# Minibinder design review: probable cold shock protein A

Target, probable cold shock protein A: MAQGTVKWFNAEKGFGFIAPEDGSADVFVHYSEIQGNGFRTLEENQRVEFEVGEGAKGPQAQQVHAL

Starting binder: DVIVFRRDEDSIYLVVELDNASEEALKLLEEIVDVAEEFAKEAKELGFKVLANIDLEERFIEVAVSRSEGKDFSEVDEIKEELKELVAKLKELQ

All structures and binding effects described here came from computational prediction, not from measurement.

## 1. Ser11Glu + Phe60Val

Binder Ser11 hydrogen-bonded to target Lys7, and binder Phe60 lay against target Lys57. By the model's reckoning, this variant was a far weaker binder than the baseline, here the starting design. No reliable pose emerged, and the effects of the two changes could not be separated.

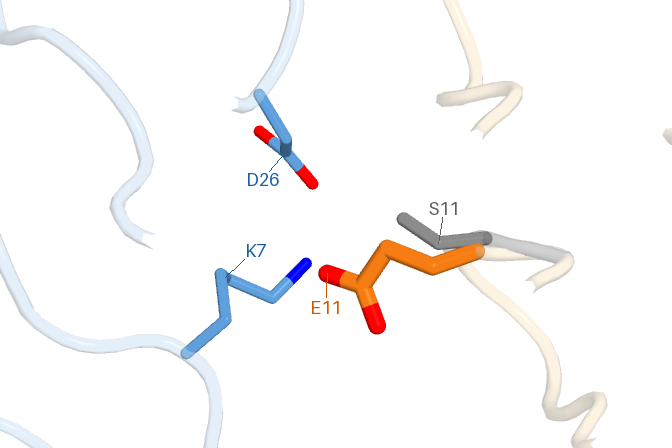
Ser11Glu near target Lys7 and Asp26, overlaid on the earlier pose, with the old side chain gray, the new one orange and target residues blue. In every panel, a dashed line is a polar contact in that particular model; the discussion ignores those that don't recur across predictions.

## 2. Arg6Gln

Binder Arg6, on the first strand, rested against target Trp8. With glutamine there, predicted binding was severely compromised. The binder could not be placed with confidence, perhaps because a shorter, neutral side chain gave up a cation–π attraction to the tryptophan ring.

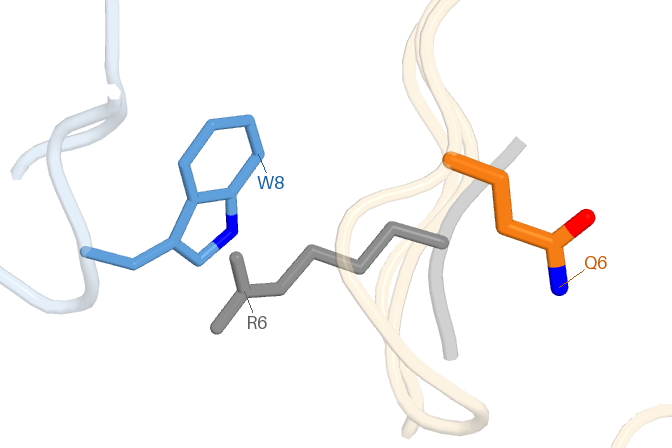
Arg6Gln beside target Trp8.

## 3. Phe60Leu

Binder Phe60, on the fourth strand, contacted target Lys57. Predicted binding for the leucine variant fell far below the baseline. Its pose was uncertain. Leucine kept the hydrophobic character, so the lysine may have needed a flat aromatic face to lie against.

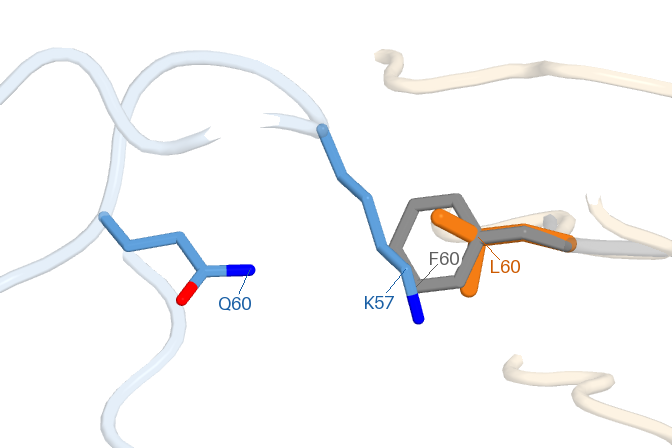
Phe60Leu near target Lys57 and Gln60, overlaid on the earlier pose.

## 4. Ile32Val + Ala64Ser

Binder Ile32, in the first helix, had no steady target contact, while Ala64, on the fourth strand, touched target Phe17. The pair appeared to improve modelled binding and became the baseline. Ser64 kept Phe17, reached target Asp26 and hydrogen-bonded to its backbone; Val32 stayed off the interface. The added bond was a plausible cause, but neither change was tested alone.

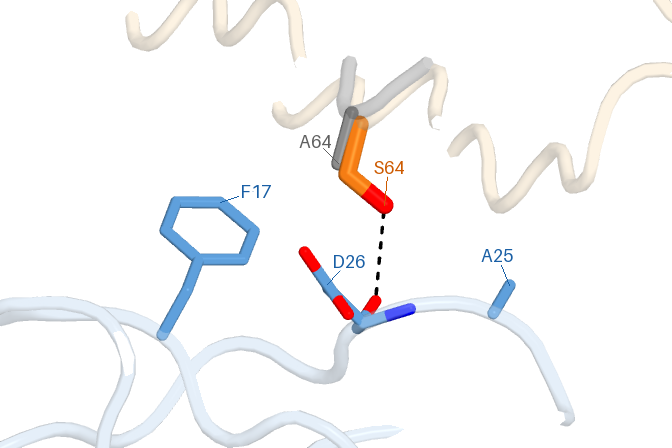
Ala64Ser among target Phe17, Ala25 and Asp26.

## 5. Ser66Gly

Binder Ser66 hydrogen-bonded to target Asp26. With glycine in its place, the binder was predicted to bind about as well, and the baseline was retained. Gly66 made no steady contact, and target Lys57 lost both its salt bridge to binder Glu17 and its packing with Asn53. These interactions seemed dispensable in this setting.

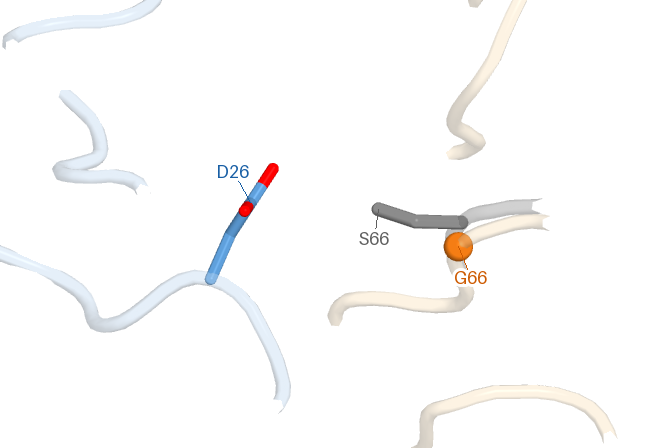
Ser66Gly beside target Asp26.

## 6. Tyr13Phe

Binder Tyr13, on the second strand, nestled against target Trp8, Phe17 and Asp26 and hydrogen-bonded to Asp26. The model judged the phenylalanine variant a weaker binder than the baseline. The ring kept those neighbors and also touched target Lys7, but the hydrogen bond was gone, suggesting that the hydroxyl mattered.

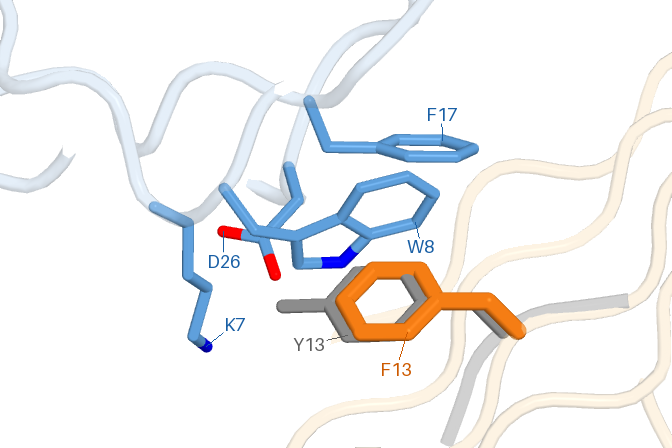
Tyr13Phe among target Lys7, Trp8, Phe17 and Asp26.

## 7. Tyr13Thr + Asn53His

Binder Tyr13 spanned target Trp8, Phe17 and Asp26. Binder Asn53, on the third strand, touched target Lys57 and Gly58 and hydrogen-bonded to the Pro59 backbone. Together, these changes were expected to compromise binding badly. No dependable pose was found. Threonine probably lacked tyrosine's reach, although the histidine may also have contributed.

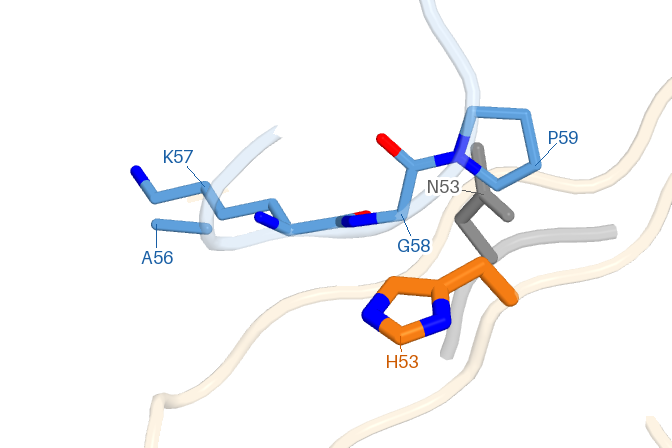
Asn53His near target Ala56, Lys57, Gly58 and Pro59.

## 8. Ser64Glu

Binder Ser64 sat against target Phe17 and Asp26, bonding to the latter's backbone. The prediction placed the glutamate variant far below the baseline. It yielded no trustworthy pose. A site that accommodated alanine and serine probably had little room for glutamate, whose charge could also have repelled Asp26.

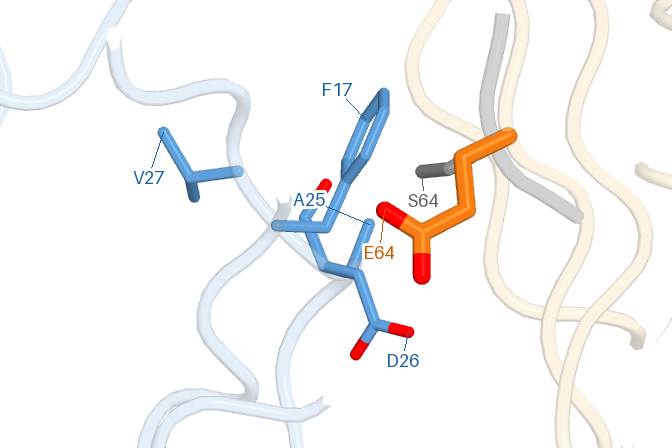
Ser64Glu near target Phe17, Ala25, Asp26 and Val27, overlaid on the earlier pose.

## 9. Arg6Phe

Binder Arg6 leaned on target Trp8. Phenylalanine appeared to impair binding in the model. It still touched Trp8, while binder Asp8 gained a salt bridge to target Lys7 and Asn53 gained packing with target Pro59. As with glutamine, losing the positive charge may have been the cost, which an aromatic ring only partly offset.

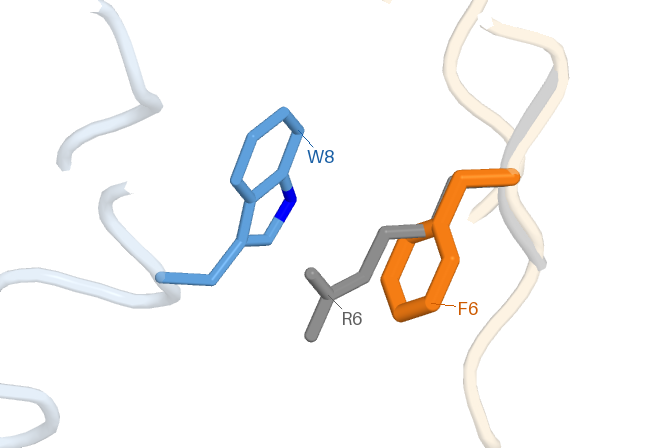
Arg6Phe beside target Trp8.

## 10. Val2Ser

Binder Val2, at the start of the first strand, touched target Phe15. With serine there, the binder was predicted to bind better, and this became the baseline. Ser2 still touched Phe15, while binder Ser11 lost its hydrogen bond to target Lys7. The contacts did not explain the gain.

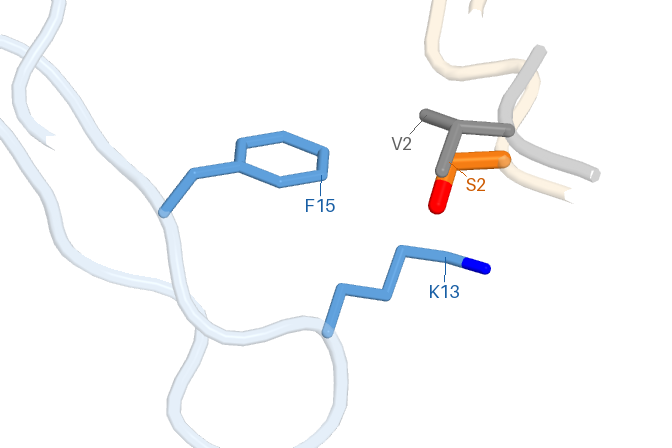
Val2Ser near target Lys13 and Phe15.

## 11. Val4Trp + Tyr13Val

Binder Val4 met target Lys13 and Phe15, while binder Tyr13 engaged target Trp8, Phe17 and Asp26. By the model's estimate, this variant bound far more weakly than the baseline. Its placement was unreliable. Crowding by tryptophan, loss of the tyrosine's ring and hydroxyl, or both could have been responsible.

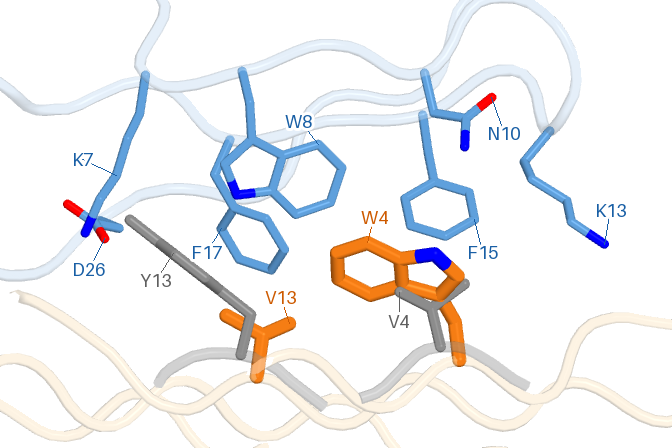
Val4Trp + Tyr13Val amid target Lys7, Trp8, Lys13, Phe15, Phe17 and Asp26.

## 12. Lys49Phe

Binder Lys49, on the third strand, lay along target loop residues Gly23 and Ala25 and hydrogen-bonded to the Gly23 backbone. Substituting phenylalanine sharply compromised predicted binding. Only the Ala25 contact survived. The loop probably favored a flexible donor that could reach its backbone, a role phenylalanine could not fill.

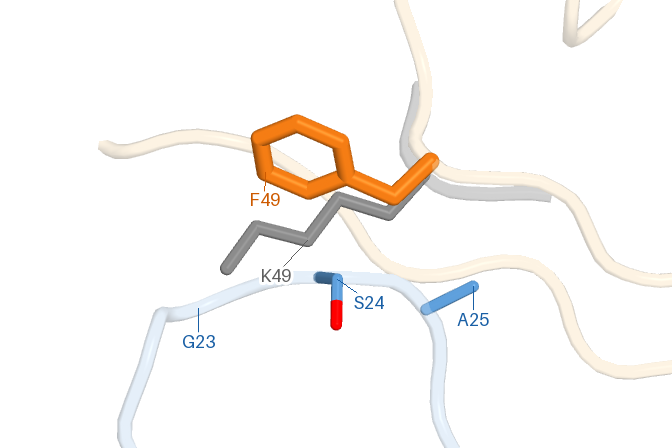
Lys49Phe beside target Gly23, Ser24 and Ala25.

## 13. Leu51Trp

Binder Leu51, on the third strand, touched target Val27 and Pro59. Computed binding put the tryptophan variant above the baseline, which it replaced. Trp51 kept both contacts and added target Phe28, Val52 and Gln60. Binder Asn53 traded its Pro59 backbone bond for one to target Lys57 and stopped packing against Lys57 and Gly58. The broad indole likely covered this largely hydrophobic patch more fully.

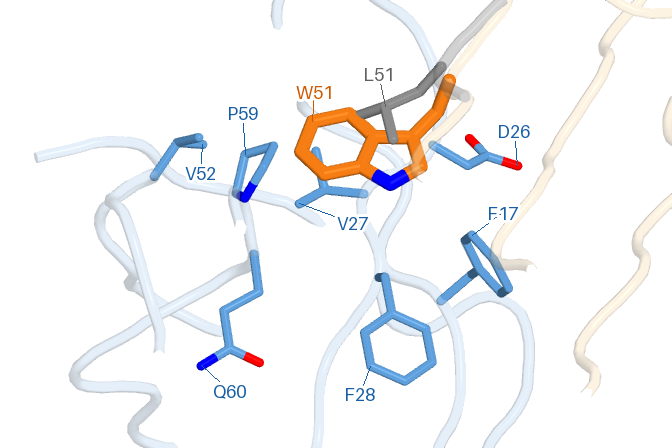
Leu51Trp among target Val27, Phe28, Val52, Pro59 and Gln60.

## 14. Arg6Lys

Binder Arg6 contacted target Trp8. Lysine appeared to have little effect on predicted binding, so the baseline stood. Lys6 preserved the contact. Set beside the glutamine and phenylalanine results, this supported a preference for a long, positively charged side chain next to the tryptophan.

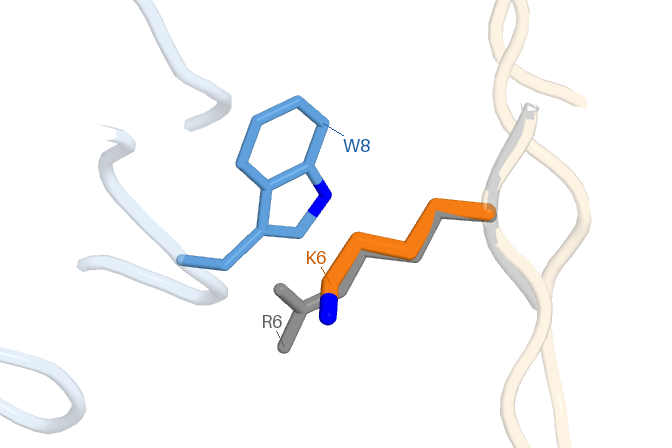
Arg6Lys beside target Trp8.

## 15. Glu62Gln

Binder Glu62, on the fourth strand, rested on target Phe28. With glutamine in place, the binder was expected to bind about the same, and the change was not carried forward. Gln62 kept Phe28, although binder Trp51 lost contact with that residue and Asn53 with target Pro59. The negative charge seemed unnecessary.

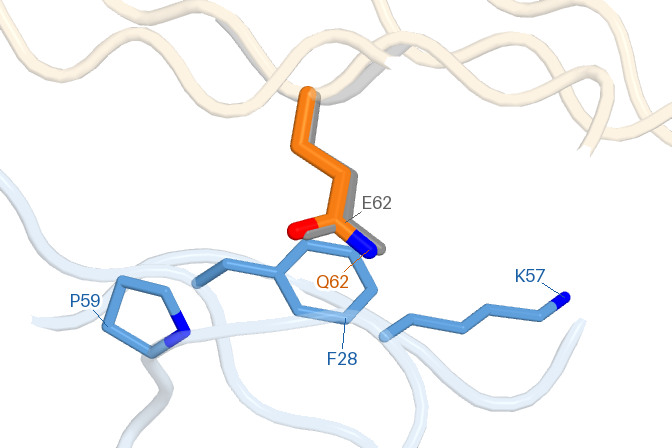
Glu62Gln near target Phe28, Lys57 and Pro59.

## 16. Trp51Met

Binder Trp51 covered target Val27, Phe28, Val52, Pro59 and Gln60. The model rated the methionine variant a weaker binder than the baseline. Met51 kept Val27 and Phe28 and reached target Phe17, but lost the others. New hydrogen bonds, from binder Tyr13 to target Lys7 and binder Glu62 to target Gln60, apparently did not make up for the missing ring.

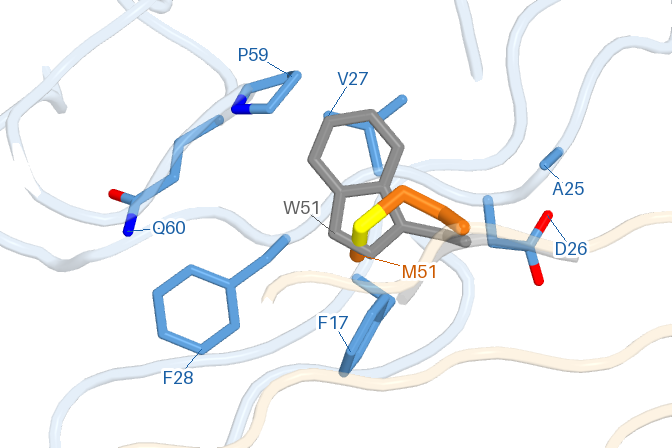
Trp51Met among target Phe17, Val27, Phe28, Pro59 and Gln60.

## 17. Glu37Arg

Binder Glu37, in the first helix, made no steady contact with the target. Reversing its charge left predicted binding essentially untouched, and the baseline was kept. Arg37 was likewise clear of the target, which probably explained the indifference.

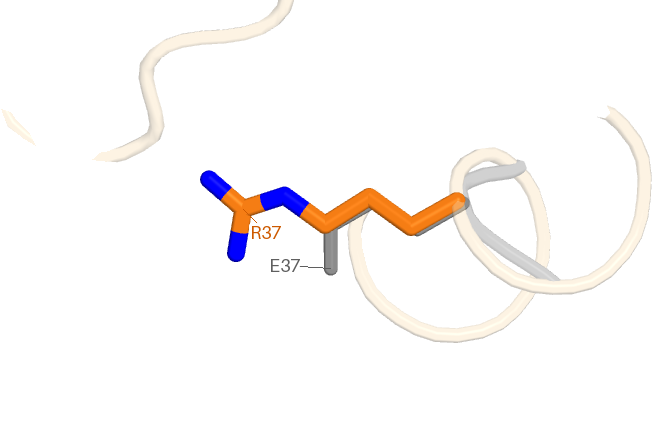
Glu37Arg, with no target residue close enough to be drawn.

## 18. Val35Ile + Trp51Met

Binder Val35, in the first helix, lay off the interface, while Trp51 covered the target patch around Val27 and Pro59. The pair's predicted binding fell below the baseline. Ile35 made no steady contact, and Met51 touched only Val27 and Pro59. Binder Asn53 regained target Gly58, and Glu62 hydrogen-bonded to target Gln60. Since Trp51Met alone had also fared worse, it was the likelier cause.

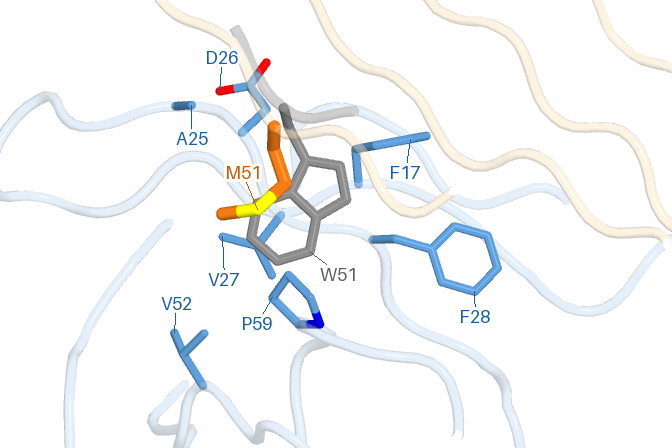
Trp51Met among target Phe17, Val27, Phe28, Val52 and Pro59.

## What the predictions favored

The best design came from variant 13 and carried Val2Ser + Ile32Val + Leu51Trp + Ala64Ser. Its interface was modelled with confidence, and it was predicted to bind far better than the start.

Final binder: DSIVFRRDEDSIYLVVELDNASEEALKLLEEVVDVAEEFAKEAKELGFKVWANIDLEERFIEVSVSRSEGKDFSEVDEIKEELKELVAKLKELQ

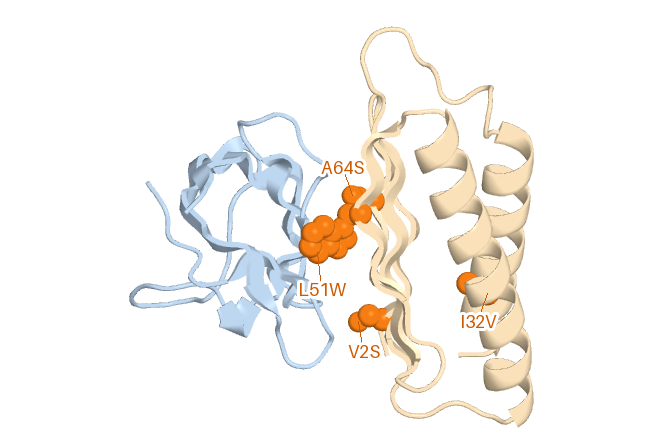
The final complex, with the target pale blue, the binder pale orange and side chains that differ from the start as orange spheres.

The predictions favored a binder sheet laid across the target's exposed aromatic residues and secured by hydrogen bonds to its loops. Binder position 51 did best with tryptophan over target Val27, Phe28, Val52, Pro59 and Gln60. Position 13 favored tyrosine, with its ring against target Trp8 and Phe17 and its hydroxyl at Asp26. Position 6 needed arginine or lysine beside target Trp8, position 60 favored phenylalanine against target Lys57, and position 49 favored lysine reaching the target Gly23 backbone.

Small residues suited binder position 64, where serine bonded to the target Asp26 backbone, though its benefit was seen only alongside Ile32Val. Serine was also preferred to valine at position 2, for unclear reasons. Binder positions 37, 62 and 66 tolerated the changes tried.

The predictions argued against a neutral residue at binder position 6, losing the hydroxyl at 13, phenylalanine at 49, a slimmer side chain at 51, an aliphatic one at 60, or a long acidic one at 64.